Replacements in a nanobody against a Mesorhizobium DUF6894 protein

The target is a DUF6894 domain-containing protein from Mesorhizobium, possibly a single domain of it: MSNYRFEVIRNGQWLGDAWVDLGSLSEMRREALKALHDIAVDEMASSDLDETVTVSVHDEVGRPVYSATLSVSQTLPAIHHVGR

The starting nanobody is: QVQLVESGGGLVQAGDSLRLSCAASGRTLSNYYMGWFRQALGKEREFVAVIIVGIGLKYYTDSVKGRFTISRDNAKNTVYLQMNSLKPEDTAVYYCARGENFNPRTYSPPEGYIYWGQGTQVTVSS

In silico complex, binder last:
Amino acid sequence: MSNYRFEVIRNGQWLGDAWVDLGSLSEMRREALKALHDIAVDEMASSDLDETVTVSVHDEVGRPVYSATLSVSQTLPAIHHVGR
Amino acid sequence: QVQLVESGGGLVQAGDSLRLSCAASGRTLSNYYMGWFRQALGKEREFVAVIIVGIGLKYYTDSVKGRFTISRDNAKNTVYLQMNSLKPEDTAVYYCARGENFNPRTYSPPEGYIYWGQGTQVTVSS
């Protein structure tokens, strides 16, 4: 079991972090992708804008061990181009 | 000290929606998780949902997946449970709880949570 620091950045802004206790690098990677999925799905359900979300993971001594980014461009059926 | 106060419970009909709130007060720091548990009359307290507040990672018990959504409002230091398509089986006292040092293998036992609210009653009539 090792403790990992997960960190979330959305559209260039830091949203938060948490320590997560995990049993393997494979489990760490799976949970990081799940966090990314959970953020993206919840945020995209309420947003018509392009979104970029990054989950970054560091180990107990602060060494970067994983990062994943999801970027989504959306086209809505009734509006071809959505402004900010 | 951390104090948790639930609100939003009530009497509703099957098929209705209800939104519970859990307001945290006292010293609030990052790096924690918040969960909802429920206890029906004559039963043990059971896990409903959890959110790792800093990163938005969520888990649900199977019987509420697709119907309940846990969320957070960072500005209000509040966690919500949106309960849609309510069934009589959802009738219970709902408790919010806070834990630290999240582990995705052990988040469902009540023993993983340090602070507990007093509970709010949800009653779903058939």
């Amino acid at each position: 079991m090792s403790n990992y620091r997960f960190e979330v950045i959305r559209n260039g802004q830091w949203l938060g972090d948490a320590w997560v206790d995990l049993g393997s690098l494979s489990e760490m990677r799976r949970e990081a992708l799940k966090a990314l999925h959970d953020i993206a799905v919840d945020e995209m359900a309420s947003s018509d804008l392009d979104e970029t979300v990054t989950v970054s993971v560091h180990d107990e001594v602060g060494r970067p061990v994983y990062s994943a980014t999801l970027s989504v461009s959306q086209t809505l059926p009734a509006i071809h181009h959505v402004g900010r | 000290q951390v104090q948790l106060v639930e609100s939003g419970g009530g009497l509703v009909q099957a098929g209705d929606s209800l939104r519970l709130s859990c307001a945290a007060s006292g010293r609030t720091l990052s790096n924690y998780y918040m969960g909802w548990f429920r206890q029906a009359l004559g039963k043990e307290r059971e896990f409903v949902a959890v959110i790792i507040v800093g990163i938005g990672l969520k888990y649900y018990t199977d019987s509420v997946k697709g119907r309940f959504t846990i969320s957070r409002d960072n500005a209000k230091n509040t966690v919500y449970l949106q309960m849609n398509s309510l069934k009589p089986e959802d009738t219970a006292v709902y408790y919010c709880a806070r834990g630290e040092n999240f582990n995705p293998r052990t988040y469902s036992p009540p023993e993983g949570y340090i602070y507990w609210g007093q509970g709010t009653q949800v009653t779903v009539s058939s």

Numbering runs sequentially along each chain, not by an antibody scheme. The site spans target strands, including L15 to L22, and a helical face from E27 to E43 that mixes acidic and hydrophobic residues. The binder's CDR2 reaches both, with I55 on the strands and L57, K58 and Y59 on the helical face. In CDR3, F102 pairs its backbone with target D21, and R105 forms a salt bridge with target E27.

All structures and effects described here are computed predictions, judged at the interface rather than measured. Each mutant is built on and compared with the template, the best design so far.

The first mutant combines G to Q at position 56 with F to Y at position 102, and is expected to be a much weaker binder. Q56 only grazes target D38, I39 and E43, while Y102 loses the backbone hydrogen bond to target D21. The added hydroxyl may disturb that pairing, though neither replacement is isolated.

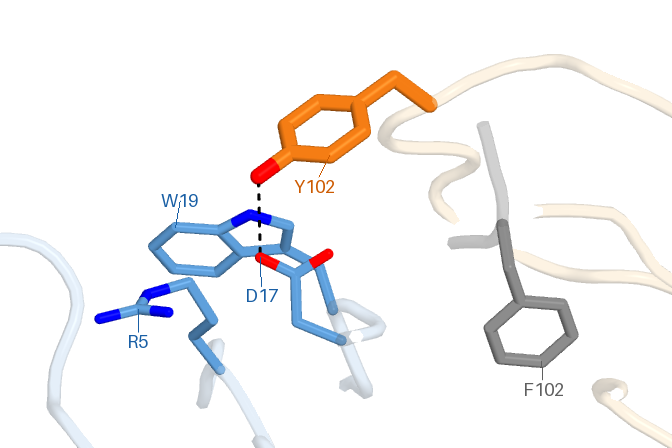
F to Y at 102 near target R5, D17 and W19, with the old binder laid onto the new pose (old side chain gray, new orange, target residues blue). Each close-up shows one of several predicted models, with close polar atoms joined by dashes; the description keeps to bonds found in a majority of the models.

With G to N at position 54, I to V at 55 and F to H at 102, a weaker binder is expected. The pose shifts. N54 gains packing on target L15, but the shorter V55 no longer reaches target F6, and H102 loses the backbone bond to target D21. Binder N31 also lets go of target W19.

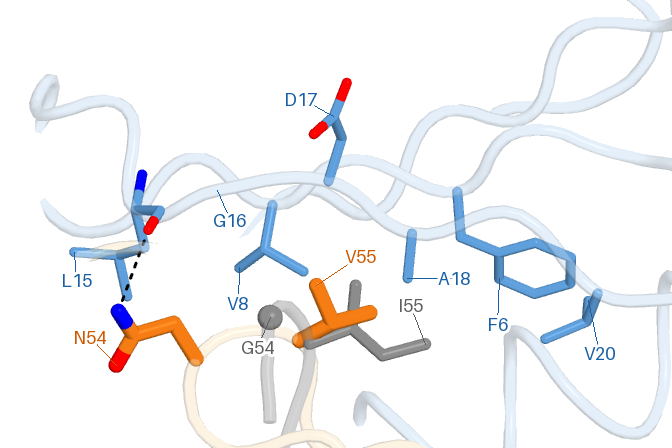
I to V at 55 and G to N at 54, with target F6, V8 and L15 to A18.

Replacing S with K at position 30, F with W at 102 and P with Y at 104 is expected to weaken binding greatly. No reliable pose emerges. Two larger rings may crowd CDR3 where P104 lay against target L22 and E31.

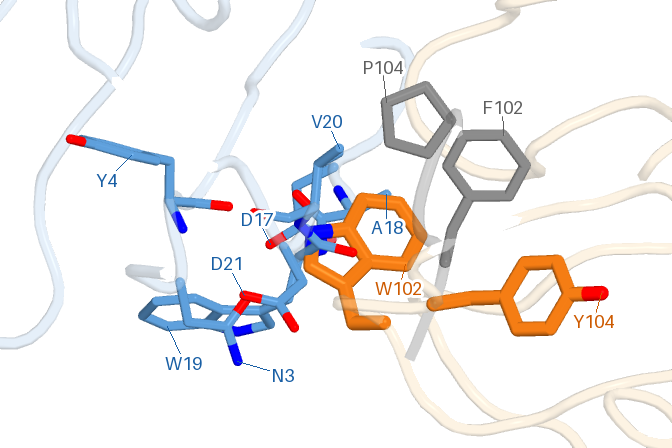
F to W at 102 and P to Y at 104, laid onto the earlier pose beside target D17 to D21.

The mutant with Y to N at position 32 and G to R at 56 is expected to be a stronger binder. Where glycine hardly met the target, R56 packs on its L15 and I39 and forms a salt bridge with its E43. Arginine suits such a spot, offering a long aliphatic stem and a charged tip. Binder F102 also gains backbone pairing with target W19. Position 32 has no steady contact before or after, so R56 is the likelier cause, though not separately tested. Both replacements enter the template.

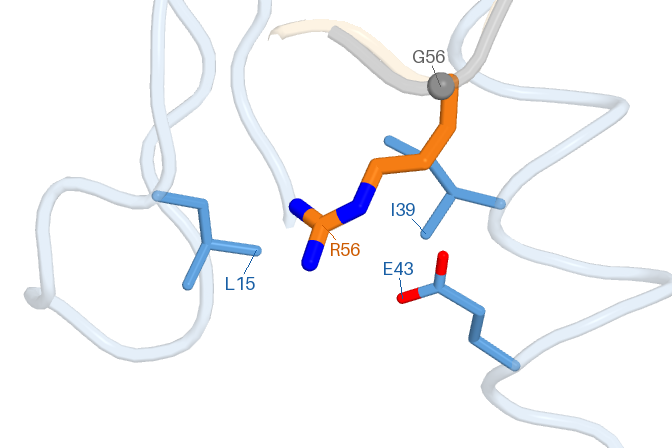
G to R at 56, with target L15, I39 and E43.

N to S at position 101, alone, gives what is expected to be a weaker binder. Both side chains only brush the target strands. Elsewhere, binder R56 loses its packing on target I39 and binder L57 on target E31, but the local contacts do not explain why.

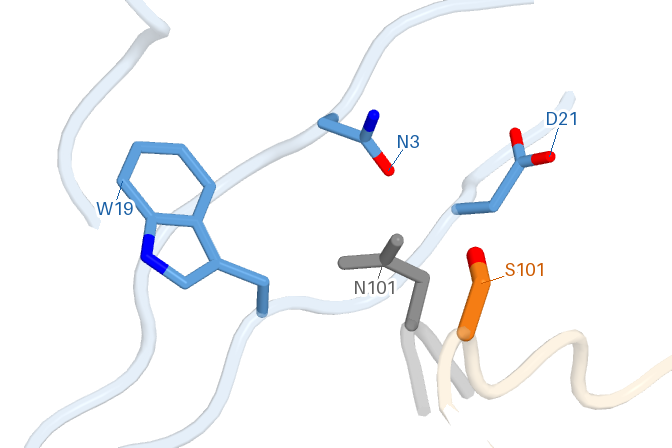
N to S at 101, with target N3, W19 and D21.

A much weaker binder is expected from K to M at position 58 together with Y to L at 59. The complex cannot be modelled with confidence. Methionine cannot keep lysine's salt bridge to target D42, nor leucine tyrosine's hydrogen bond to target E31, so this acidic face probably needs polar partners.

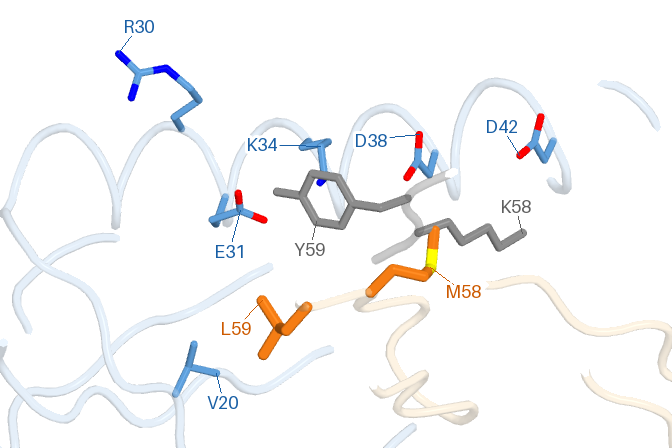
K to M at 58 and Y to L at 59, with target E31, K34, D38 and D42.

L to A at position 57 is expected to make a stronger binder. Alanine still packs on target K34 and A35, giving up leucine's contact with target E31. Binder I55 trades target A18 for A35, and binder P104 regains target L22. The smaller side chain may let CDR2 settle closer to the helix. A57 is carried forward.

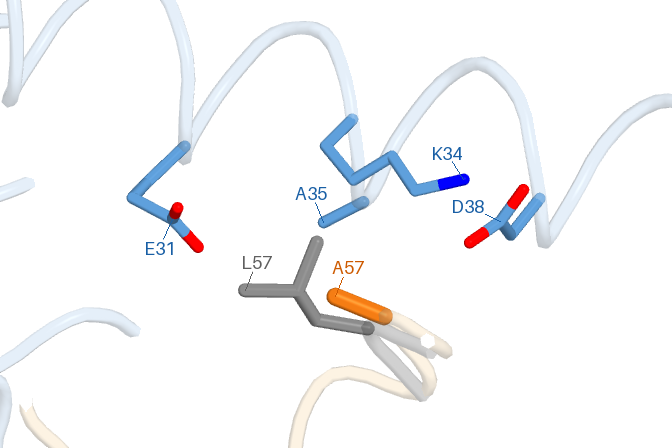
L to A at 57, with target E31, K34, A35 and D38.

Combining R to N at position 56, A to M at 57 and N to S at 101 yields an expected much weaker binder. N56 hydrogen-bonds to target D42 but gives up arginine's packing and its salt bridge to target E43. M57 touches the same residues as alanine despite its bulk, and binder I55 loses target A35. S101 remains marginal. The CDR2 losses are the likeliest explanation.

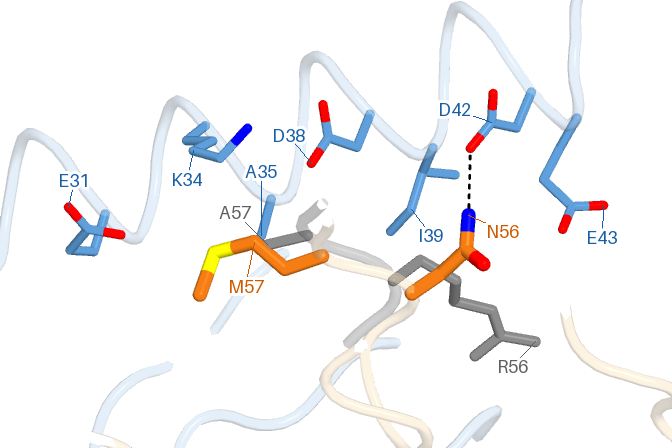
R to N at 56 and A to M at 57, with target K34, A35, I39, D42 and E43.

The mutant carrying S to K at position 30, R to W at 56 and R to Y at 105 is expected to bind much more weakly. W56 packs on target V8, L15, I39 and E43, and Y105 on target E27, but the salt bridges of both arginines are gone. K30 makes no lasting contact. Aromatic packing appears to be a poor substitute for charge beside these glutamates.

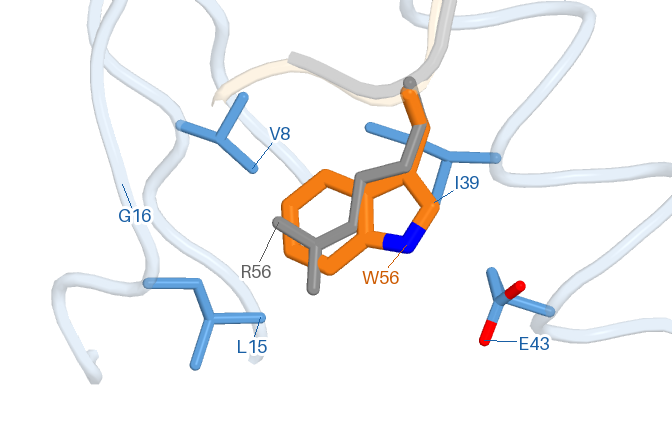
R to W at 56, with target V8, L15, I39 and E43.

L to F at position 29 with N to S at 101 is expected to leave binding about the same. Position 29 stays clear of the target, and S101 now hydrogen-bonds to target N3. Serine thus brings no predicted gain in this setting either, and the template stands.

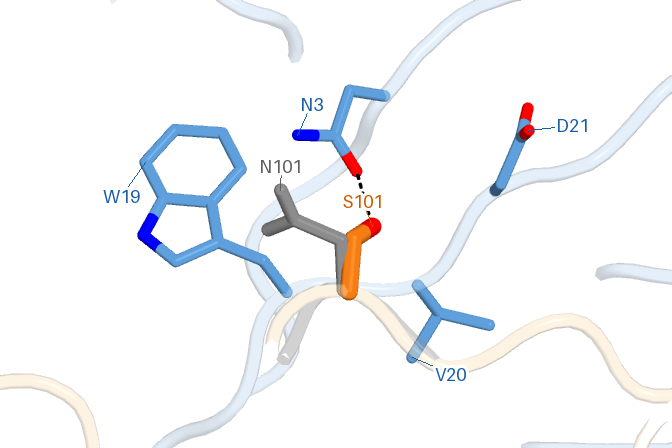
N to S at 101, with target N3, W19, V20 and D21.

L to F at position 29, N to V at 101 and P to L at 109 together give an expected stronger binder. V101 packs on target W19, V20 and D21, where asparagine made only glancing contact, and binder N103 gains a hydrogen bond to target D21. Valine is compact and favors extended backbone, which may suit a residue beside the strand pairing. Positions 29 and 109 have no steady target contact, but indirect effects remain possible. All three replacements join the template.

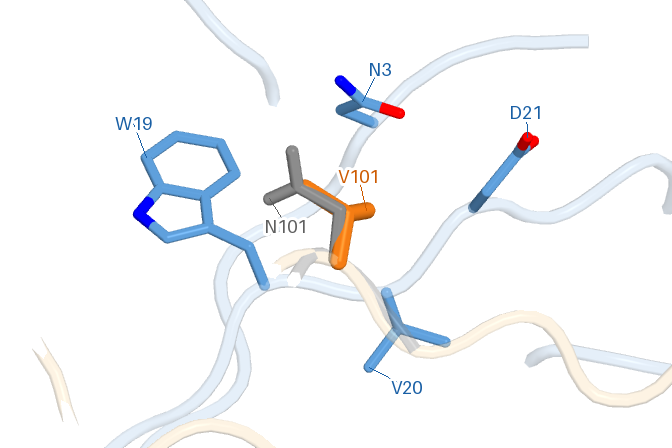
N to V at 101, with target N3, W19, V20 and D21.

With N to W at position 32, V to M at 101 and R to T at 105, the mutant is expected to be a weaker binder. W32 stays off the target, and M101 packs on target N3 in place of D21. T105 scarcely reaches the target, whereas arginine packed on its M1 and E27 and formed salt bridges with its D21 and E27. That lost charge is the most plausible cause.

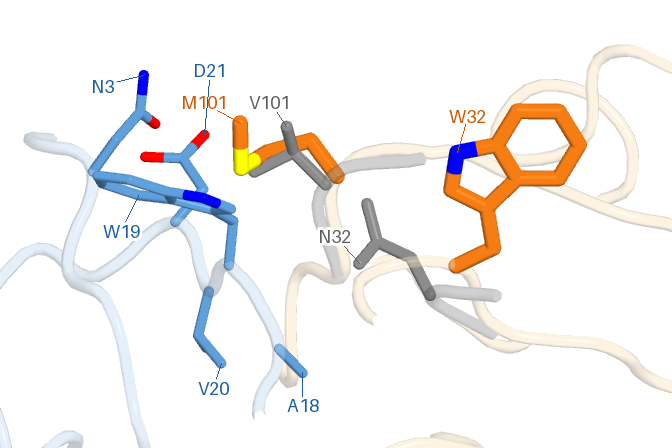
V to M at 101 and N to W at 32, with target N3 and A18 to D21.

R to N at position 56, Y to K at 59 and V to W at 101 are expected to produce a much weaker binder. The predicted placement is too uncertain to read contacts from. The mutant removes the partner of target E43, puts a positive charge near target K34 and adds bulk by the strand, any of which could matter.

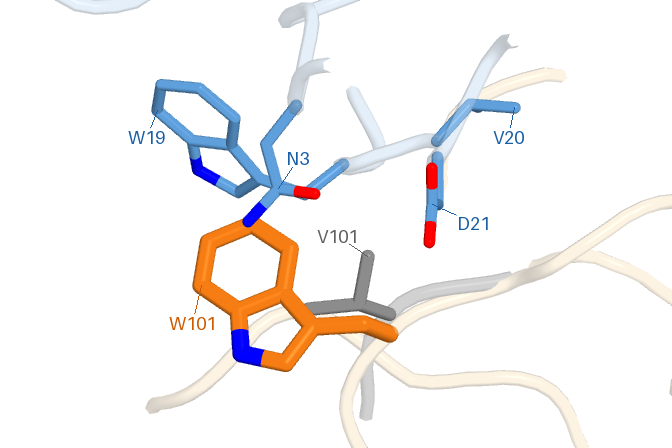
V to W at 101, laid onto the earlier pose beside target N3, W19, V20 and D21.

A to E at position 57, V to L at 101 and F to L at 102 make another mutant, expected to be a much weaker binder. It has no dependable pose. Glutamate may be too large and too acidic for alanine's place near target E31 and D38, and both leucines alter the segment that pairs with the target strand.

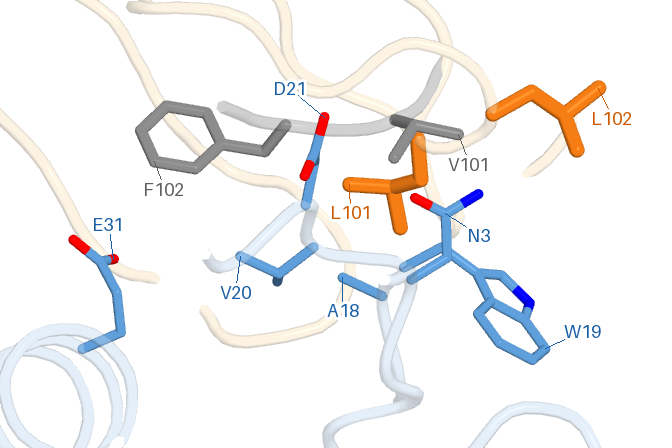
F to L at 102 and V to L at 101, laid onto the earlier pose beside target A18 to D21 and E31.

F to N at position 102, by itself, is expected to give a much weaker binder. No convincing complex is predicted. The hydrogen bonds from F102 to target W19 and D21 use only backbone atoms, so they do not directly explain why the side chain matters. The phenyl ring may hold the loop in a shape that can pair.

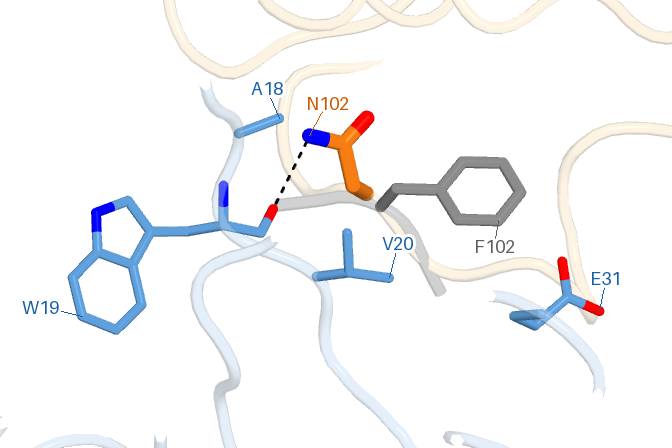
F to N at 102, with target A18, W19, V20 and E31.

For Y to S at position 59, the expectation is a weaker binder. Serine keeps a hydroxyl but loses the hydrogen bond to target E31 and only skims target K34. Tyrosine's ring seems to provide both the reach and a surface for the lysine's stem.

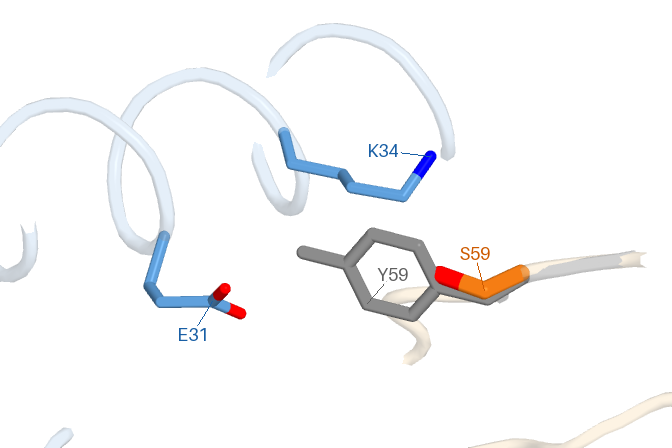
Y to S at 59, with target E31 and K34.

R to N at position 56, Y to F at 59 and F to L at 102 lead to an expected much weaker binder. The pose is again unreliable. The groups that engaged target E43 and E31 are gone along with the ring at 102, so the cost of tyrosine's hydroxyl alone is unknown.

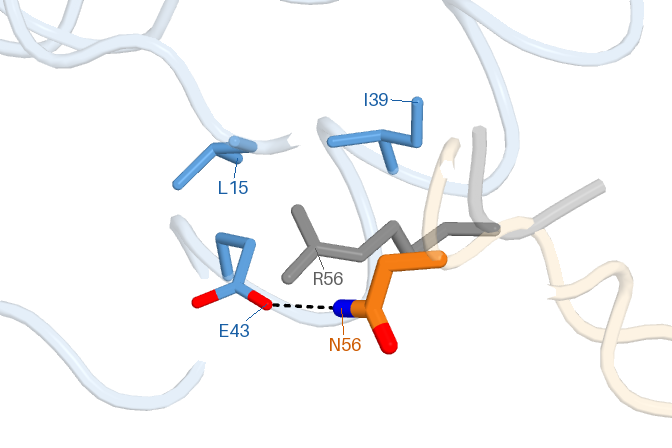
R to N at 56, with target L15, I39 and E43.

The best design carries F29, N32, R56, A57, V101 and L109. It has a confidently predicted interface and is expected to be a much stronger binder than the start: QVQLVESGGGLVQAGDSLRLSCAASGRTFSNNYMGWFRQALGKEREFVAVIIVGIRAKYYTDSVKGRFTISRDNAKNTVYLQMNSLKPEDTAVYYCARGEVFNPRTYSLPEGYIYWGQGTQVTVSS

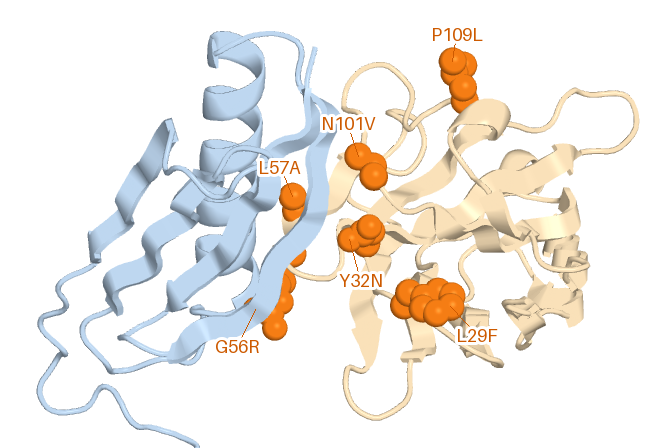
The final complex, with the target pale blue, the binder pale orange and side chains that differ from the start as orange spheres.

Against this target, the predictions favor long, positively charged side chains facing the acidic residues: binder R56 for target E43, K58 for target D42, and R105 for target D21 and E27. In CDR2 they also favor isoleucine at 55 against target F6 and V8, a small residue at 57 against target K34 and A35, and tyrosine at 59 reaching target E31. In CDR3 they favor a compact hydrophobic residue at 101 and phenylalanine at 102, whose backbone pairs with target W19 and D21, with N103 and P104 contacting target D21 and L22. Single replacements support the choices at 57, 59 and 102 most directly; the rest lean on contacts and combined changes. The predictions argue against neutralizing the basic residues, adding bulk at 57, shortening Y59 and replacing F102, where every mutant tried is expected to be a weaker binder.